Swapping side chains on a minibinder for ribonuclease VapC

The surface that this binder covers on the bacterial ribonuclease VapC is mostly helical, with smaller contributions from strands and loops. It mixes aromatic and aliphatic side chains with arginines, polar groups and accessible backbone. The minibinder, 71 residues long, meets it with its first and third helices and the loop after helix 1.

Target sequence: MNMAAILDTSFLIATFNNKDKNHASVIKVARELNESLVLPISVLPEVCYLIASRMGHFYMRRFLTQLAASNTILEAITLTDLQRVAEILEEYADSQLDFVDATIVAIAERLNINKVLTLDRRDFSIIRPRHCSYFDILP

Starting binder: SHNFTVESAGLSIFDILFQYIHGERTEATLKKHKAQLEEALAFLEEQPDTEEVKDHKKEGESILASVKKAL

Predicted structure:
């Protein structure tokens, strides 16, 4: 199986919006990746809301059209994942991880993915997942 | 023939960026991306150098460089 990386909201927004202050750094990482890209379904509502809010409804529709035509792996959240998410949120209650962040951790564990594409390095750098010592966080 | 407006050239560049990152990077797809970027950039070079045109050119040139390096 090819190595894979999980996309979070902040990384995907910065990729798509060339006005984002982090656009250049995210694109530099993204264009050098050879990994399959995994998008948790939980990330989609957040990305769509932010694209519509910051760029307009037309760009949200264009994003979805482009995503649907891509090779991105859209990963569902199972009831078993939700059980694991609840455990993660309890374990990291002091860090105030949100639901979407916890779904990324749960899916990464289930799929044995070590690489997380995020601008929220602080949030993910403290996590010690079950399947590896720590996440490889990019950029 | 070029059927671009500034808006559609910008959209073409954004679409190619997305597919370069999220799609397959084969010789065939990279060559297609290169040709499409060169067409959009050639059109933009002939336009008044507004902020919108500058932004699209910057993005298109950056992606074109990545595509060329990957080939």
């Amino acid at each position: 199986m090819n190595m894979a990386a999980i996309l979070d909201t902040s990384f995907l927004i910065a990729t798509f919006n060339n006005k984002d202050k982090n656009h250049a750094s995210v694109i530099k990482v993204a264009r050098e990746l050879n990994e399959s890209l995994v998008l948790p379904i939980s990330v989609l509502p957040e990305v769509c809301y932010l694209i519509a809010s910051r760029m307009g409804h037309f760009y949200m529709r264009r994003f979805l059209t482009q995503l649907a035509a891509s090779n991105t792996i859209l990963e569902a959240i199972t009831l078993t994942d939700l059980q694991r998410v609840a455990e993660i949120l309890e374990e990291y209650a002091d860090s105030q991880l949100d639901f979407v962040d916890a779904t990324i951790v749960a899916i990464a564990e289930r799929l044995n993915i070590n690489k997380v594409l995020t601008l929220d390095r602080r949030d993910f750098s403290i996590i010690r997942p079950r399947h590896c010592s720590y996440f490889d966080i990019l950029p | 023939s070029h059927n671009f407006t500034v808006e559609s050239a910008g959209l073409s560049i954004f679409d190619i960026l997305f597919q370069y990152i999220h799609g397959e990077r084969t010789e065939a797809t990279l060559k297609k991306h290169k040709a499409q970027l060169e067409e959009a950039l050639a059109f933009l070079e002939e336009q008044p150098d507004t902020e919108e045109v500058k932004d699209h050119k910057k993005e298109g040139e950056s992606i074109l460089a990545s595509v060329k390096k990957a080939l």

All structures and binding effects described here come from a model, and none is an experimental result. Each round makes one or more swaps in the best design so far and is judged against that design.

1. What does S66W do in helix 3, where the binder's serine only grazes target R31? Prediction: binding is essentially unchanged, and the swap is not kept. The tryptophan lies against target I27 and R31, and binder L17 and H22 reach target F16. These gains may be offset by losses, including the hydrogen bond from binder S62 to target R31.

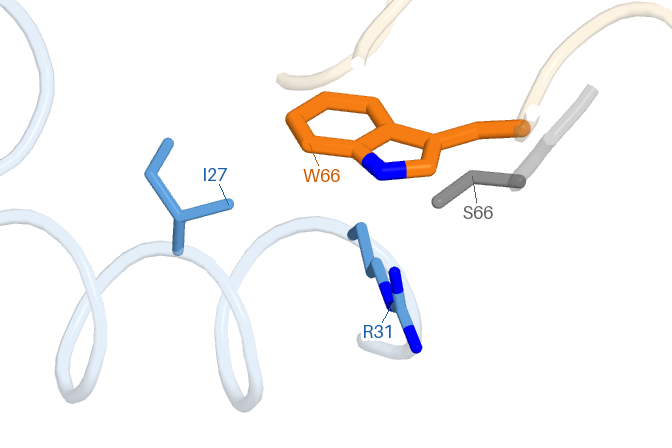
S66W is shown with the old side chain in gray, the new one in orange, and target I27 and R31 in blue. Each close-up shows one of several predicted models, with close polar atoms joined by dashes; the description keeps to bonds found in a majority of the models.

2. Binder D15, in helix 1, forms a salt bridge with target R62 and rests against target Q66. How does D15S fare? Prediction: the design is far less likely to bind, by the model, which cannot place it reliably on the target. Serine is shorter and uncharged, so the missing salt bridge is the probable cause.

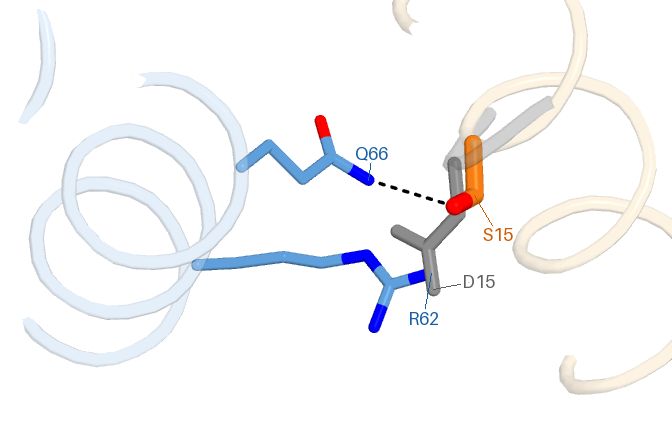
D15S is shown beside target R62 and Q66.

3. What if D15T replaces that same partner of target R62 and Q66? Prediction: binding is greatly reduced, again without a trustworthy bound structure. Threonine offers a methyl group more than serine but still no charge, which suggests that a hydroxyl cannot stand in for the carboxylate.

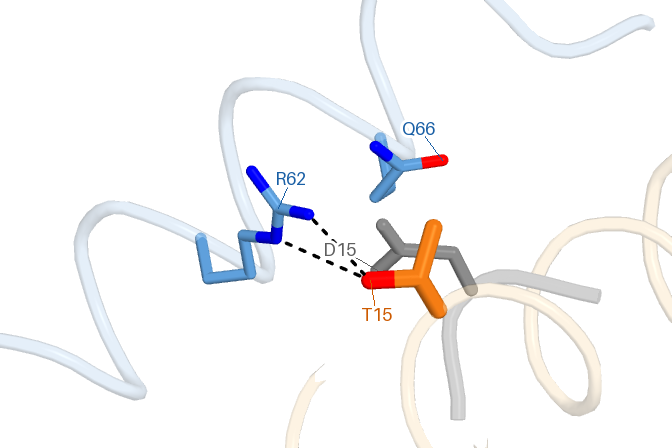
D15T appears with target R62 and Q66.

4. Binder Y20, in helix 1, leans on target R31. What follows from Y20W? Prediction: binding is reduced. The binder's placement becomes uncertain, so no new contacts explain the result. Both rings can stack on arginine, but the wider indole may fit this spot less well.

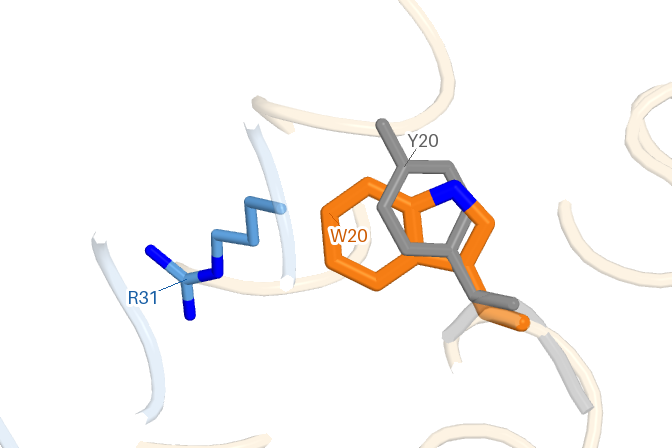
Y20W is drawn next to target R31.

5. How does D15T+Q19S+E59L compare? In helix 1, D15 pairs with target R62, while Q19 hydrogen-bonds to target Q66 and touches S70. In helix 3, E59 hydrogen-bonds to target H23. Prediction: the model finds binding much less likely and settles on no dependable arrangement. D15T was very damaging alone and could account for this, leaving the effects of the other swaps unknown.

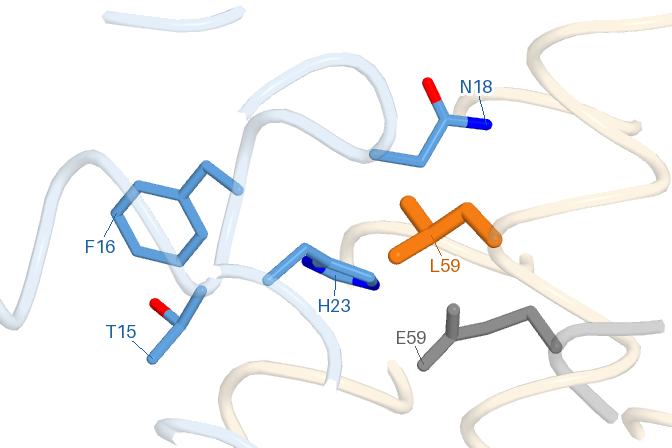
E59L is shown with target T15, F16, N18 and H23.

6. Late in helix 1, binder I21 touches target A30, and binder H22 sits against target L37 while hydrogen-bonding to T72 and the N71 backbone. Binder S66 skims target R31. What comes of I21F+H22N+S66W? Prediction: binding falls sharply, and the complex is poorly defined. Since S66W was neutral alone, suspicion falls on crowding by the phenylalanine or loss of the histidine's contacts, which this round cannot separate.

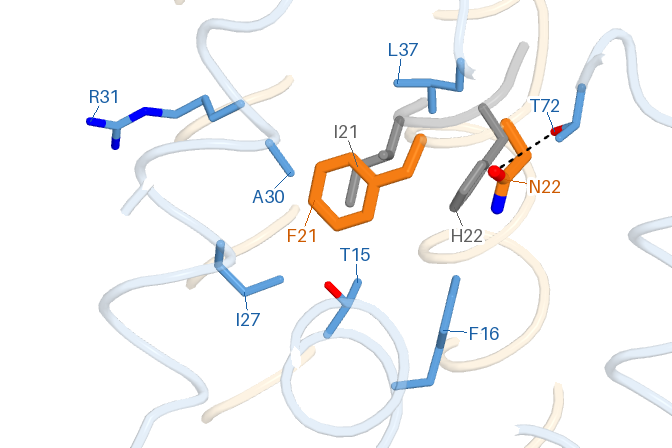
I21F and H22N appear among target residues including F16, A30, L37 and T72.

7. Binder L17, in helix 1, makes a hydrophobic contact with target I27. What is the effect of L17N? Prediction: binding is greatly improved, and this becomes the best design so far. The asparagine hydrogen-bonds to target R31 and the backbone of target T15. R31 also gains a salt bridge with binder E59 and contact with binder I21, while binder Q19 loses some of its hold. The small amide plausibly positions the arginine where both binder helices can engage it.

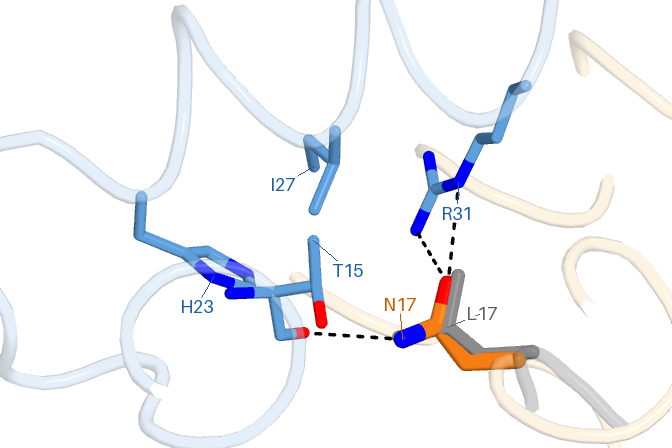
L17N is shown amid target T15, H23, I27 and R31.

8. With L17N carried forward, what does I63L do in helix 3, where the isoleucine lies against target R31? Prediction: binding stays about level, so the isoleucine remains. Leucine makes the same contact, as suits a similar aliphatic side chain. Binder N17 loses its bond to the target T15 backbone, hinting that this bond is dispensable.

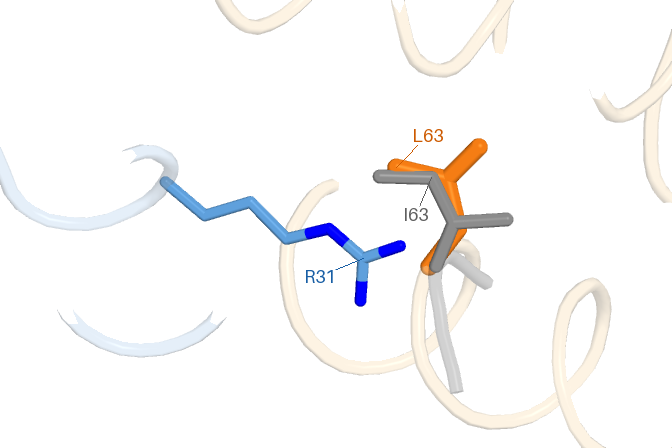
I63L is drawn with target R31.

9. Binder S62, in helix 3, hydrogen-bonds to target R31. How does the design respond to S62Y? Prediction: it is much less likely to bind, by the model. The tyrosine hardly reaches R31, and although binder S66 picks up the arginine, binder N17, I21 and E59 all lose their interactions with it. The bulky ring seems to disrupt the arrangement formed in round 7.

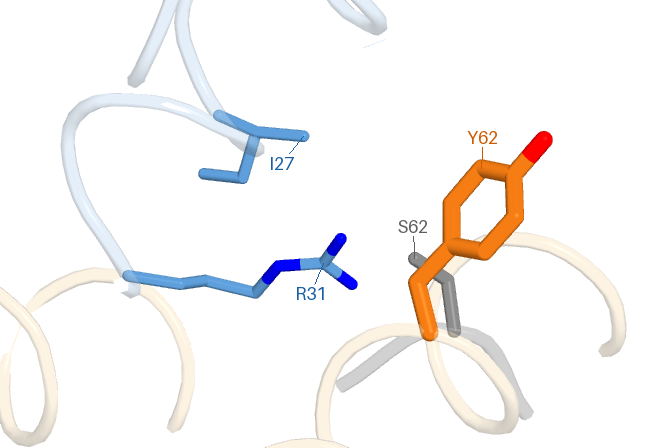
S62Y appears near target I27 and R31.

10. What happens with H22K+E59D+S62Q? Binder H22 touches target F16 and L37 and bonds to N71 and T72. Binder E59 engages target H23 and R31, and binder S62 also bonds to R31. Prediction: binding drops steeply, with no reliable structure to inspect. Lysine lacks the histidine's ring, aspartate shortens the acid's reach, and glutamine needs more room than serine. Any of these could be responsible.

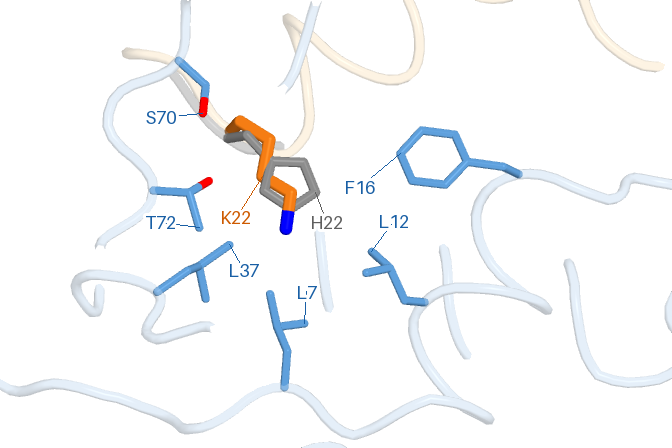
H22K is shown with target L7, L12, F16, L37, S70 and T72.

11. In the binder's loop, E24 just brushes target N71. What does E24D change? Prediction: binding is much the same, and the swap is dropped. Aspartate makes equally faint contact, so the length of this peripheral acid probably matters little. Target Q66 trades a hydrogen bond with binder D15 for one from its backbone to binder Q19.

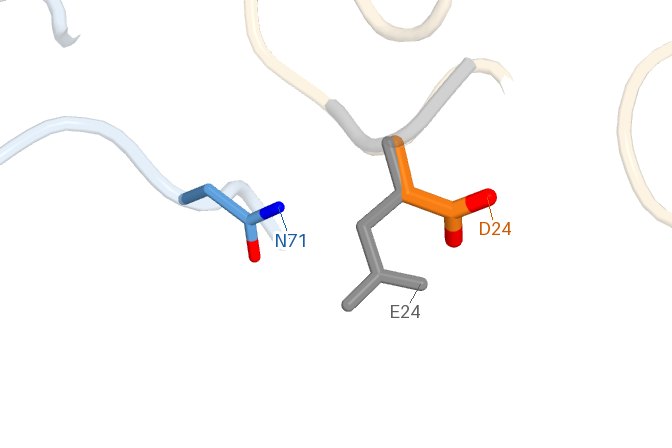
E24D is drawn beside target N71.

12. Binder D55, in helix 3, forms a salt bridge with target K19. Where does D55E leave the design? Prediction: it is about as likely to bind as before, and aspartate stays. Glutamate only skims target N18 and K19, suggesting that a steady salt bridge is not essential here.

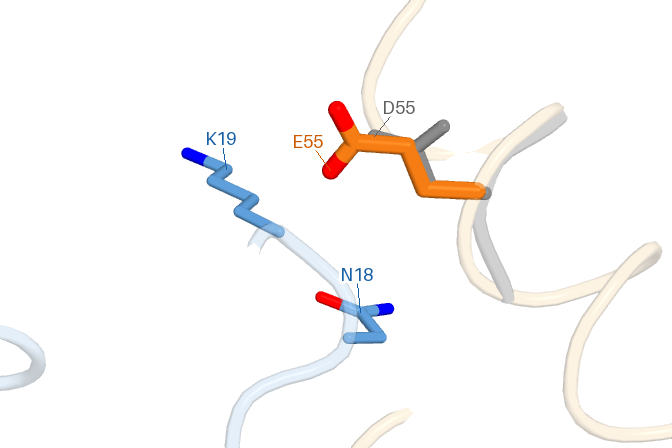
D55E appears with target N18 and K19.

13. Binder Q19, in helix 1, now has only marginal contact with target Q66. What does Q19R bring? Prediction: binding is effectively unchanged, so glutamine is retained. The arginine hydrogen-bonds to Q66, but that may only just repay the cost of taking a flexible, charged side chain partly out of water.

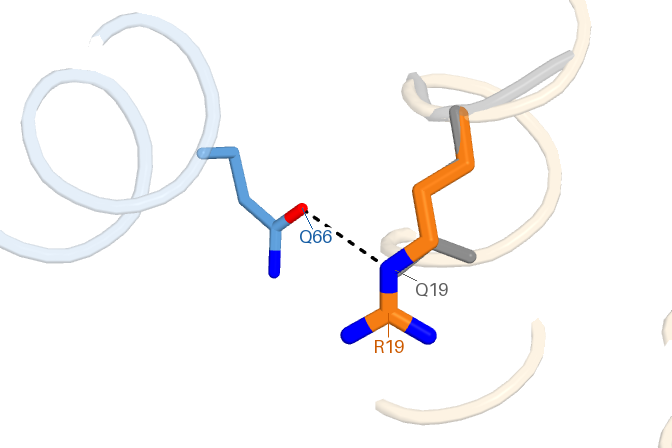
Q19R is shown next to target Q66.

14. What about D15Y, at the helix 1 aspartate that pairs with target R62 and hydrogen-bonds to Q66? Prediction: binding is strongly reduced. Tyrosine still touches Q66 but makes neither polar interaction, and binder F14 loses contact with target Y59 and R62. Small and large neutral replacements have now fared alike, which points to the negative charge as the important feature.

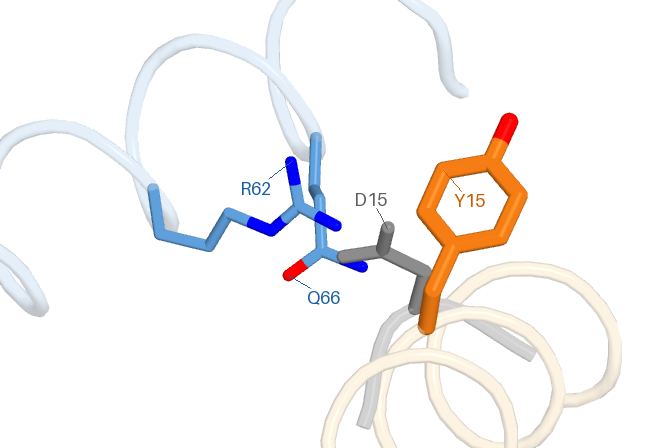
D15Y is drawn with target R62 and Q66.

15. From the binder's loop, R25 hydrogen-bonds to the backbone of target A30, R31 and L33. How does R25M turn out? Prediction: the model rates the design less likely to bind. Methionine finds no lasting contact with the target. It is long and flexible, but cannot donate the hydrogen bonds with which arginine probably caps the carbonyls at the end of this target helix.

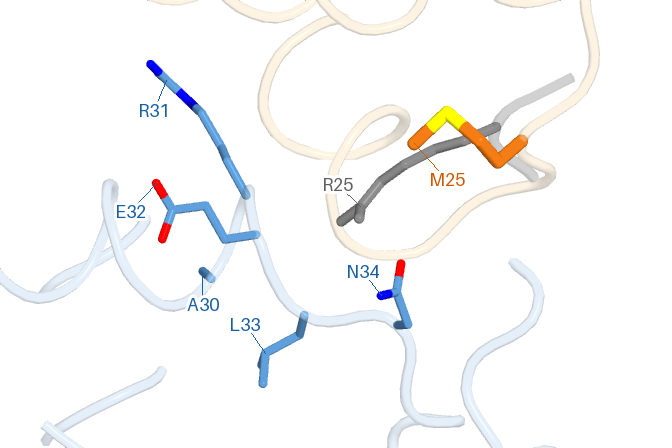
R25M appears alongside target A30 through N34.

16. What results from D55Y, at the helix 3 partner of target K19? Prediction: binding is greatly reduced. The tyrosine rests on target N18 and hydrogen-bonds to its backbone, so the contacts do not explain the drop. D55E gave up the salt bridge at no evident cost, making the ring's bulk or the missing negative charge a likelier cause.

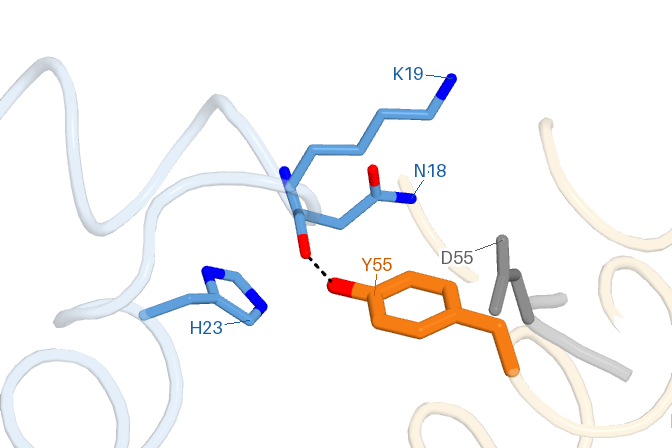
D55Y is shown near target N18, K19 and H23.

17. Binder F14, in helix 1, now sits against target F16, Y59 and R62. How does F14W fare? Prediction: binding is improved, and the swap joins L17N in the best design so far. Tryptophan keeps those contacts, reaches target F63 and hydrogen-bonds to the F16 backbone. The gain could come from its larger surface or from the indole NH, a donor that phenylalanine lacks.

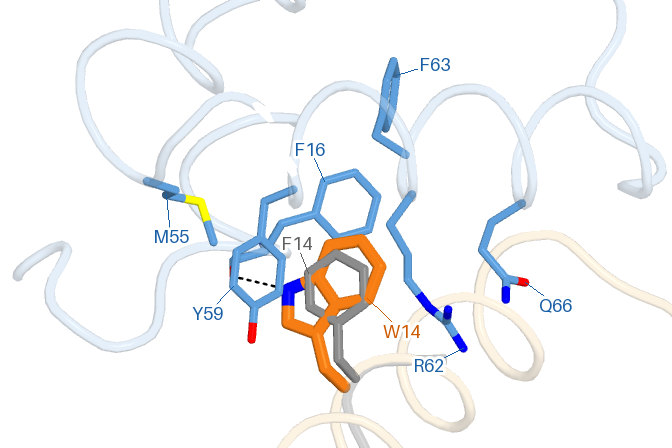
F14W is drawn among target F16, M55, Y59, R62, F63 and Q66.

18. What does W14Q+G23N+I63L do? Binder W14 bonds to the target F16 backbone amid aromatic neighbors, G23 in the binder's loop scarcely meets target N71, and binder I63 touches target R31. Prediction: the design is more likely to bind, by the model, and all three swaps are kept. Q14 preserves the backbone bond without the ring's packing, N23 bonds to the N71 backbone, and L63 stays against R31. Binder H22 loses its bond to N71, as does binder Q19 to target Q66. No single swap can be credited, though I63L was neutral earlier, and the bond shared by tryptophan and glutamine suggests that a donor matters at position 14.

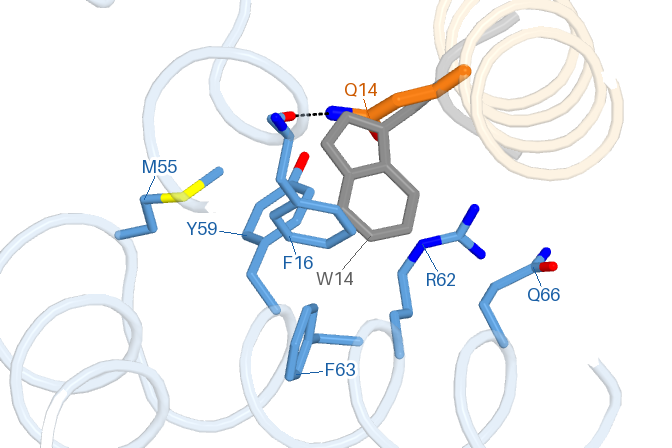
W14Q appears with target F16, M55, Y59, R62, F63 and Q66.

19. How does S62T affect helix 3, where the serine hydrogen-bonds to target R31? Prediction: binding holds roughly steady, and serine stays. Threonine makes the same bond, so there seems to be room for an extra methyl group, unlike the tyrosine ring of round 9.

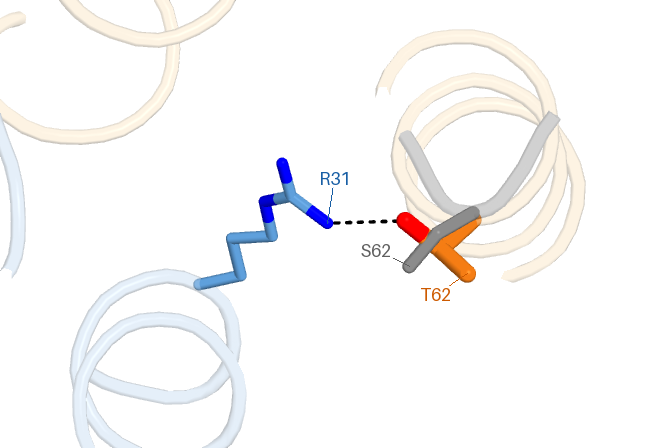
S62T is shown beside target R31.

The best design overall carries F14Q+L17N+G23N+I63L. Its predicted binding is greatly improved over the start, and its interface is modelled with confidence.

Final binder: SHNFTVESAGLSIQDINFQYIHNERTEATLKKHKAQLEEALAFLEEQPDTEEVKDHKKEGESLLASVKKAL

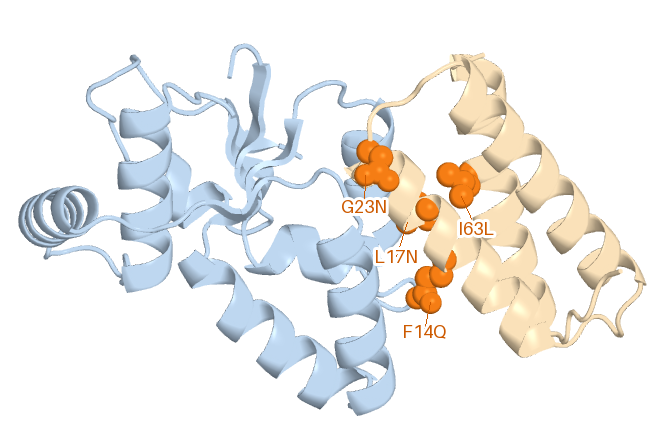
The whole final complex shows the target in pale blue and the binder in pale orange, with side chains that differ from the start as orange spheres.

Against this surface, the predictions favor a binder that satisfies target R62 and R31. For R62, they call for aspartate at binder position 15. For R31, they favor asparagine at binder position 17, supported by glutamate at 59 and a small hydroxyl side chain at 62, with binder Y20, I21 and either leucine or isoleucine at 63 lying against the arginine.

They also favor hydrogen bonds to the target's backbone: arginine at binder position 25, a donor such as tryptophan or glutamine at 14, and possibly asparagine at 23. Binder L11 covers target F58 and Y59, and binder F18 covers target F16, F63 and L67, although neither is varied. Binder H22 meets target L37 and T72 but, like I21 and E59, is changed only in combination, so its own importance is uncertain.

The changes to avoid, by the model, are neutral replacements at binder position 15, tyrosine at 55 or 62, tryptophan at 20 and methionine at 25. The single swaps tried at 19, 24 and 66 make little predicted difference, so an added contact is not enough in itself to make a better design.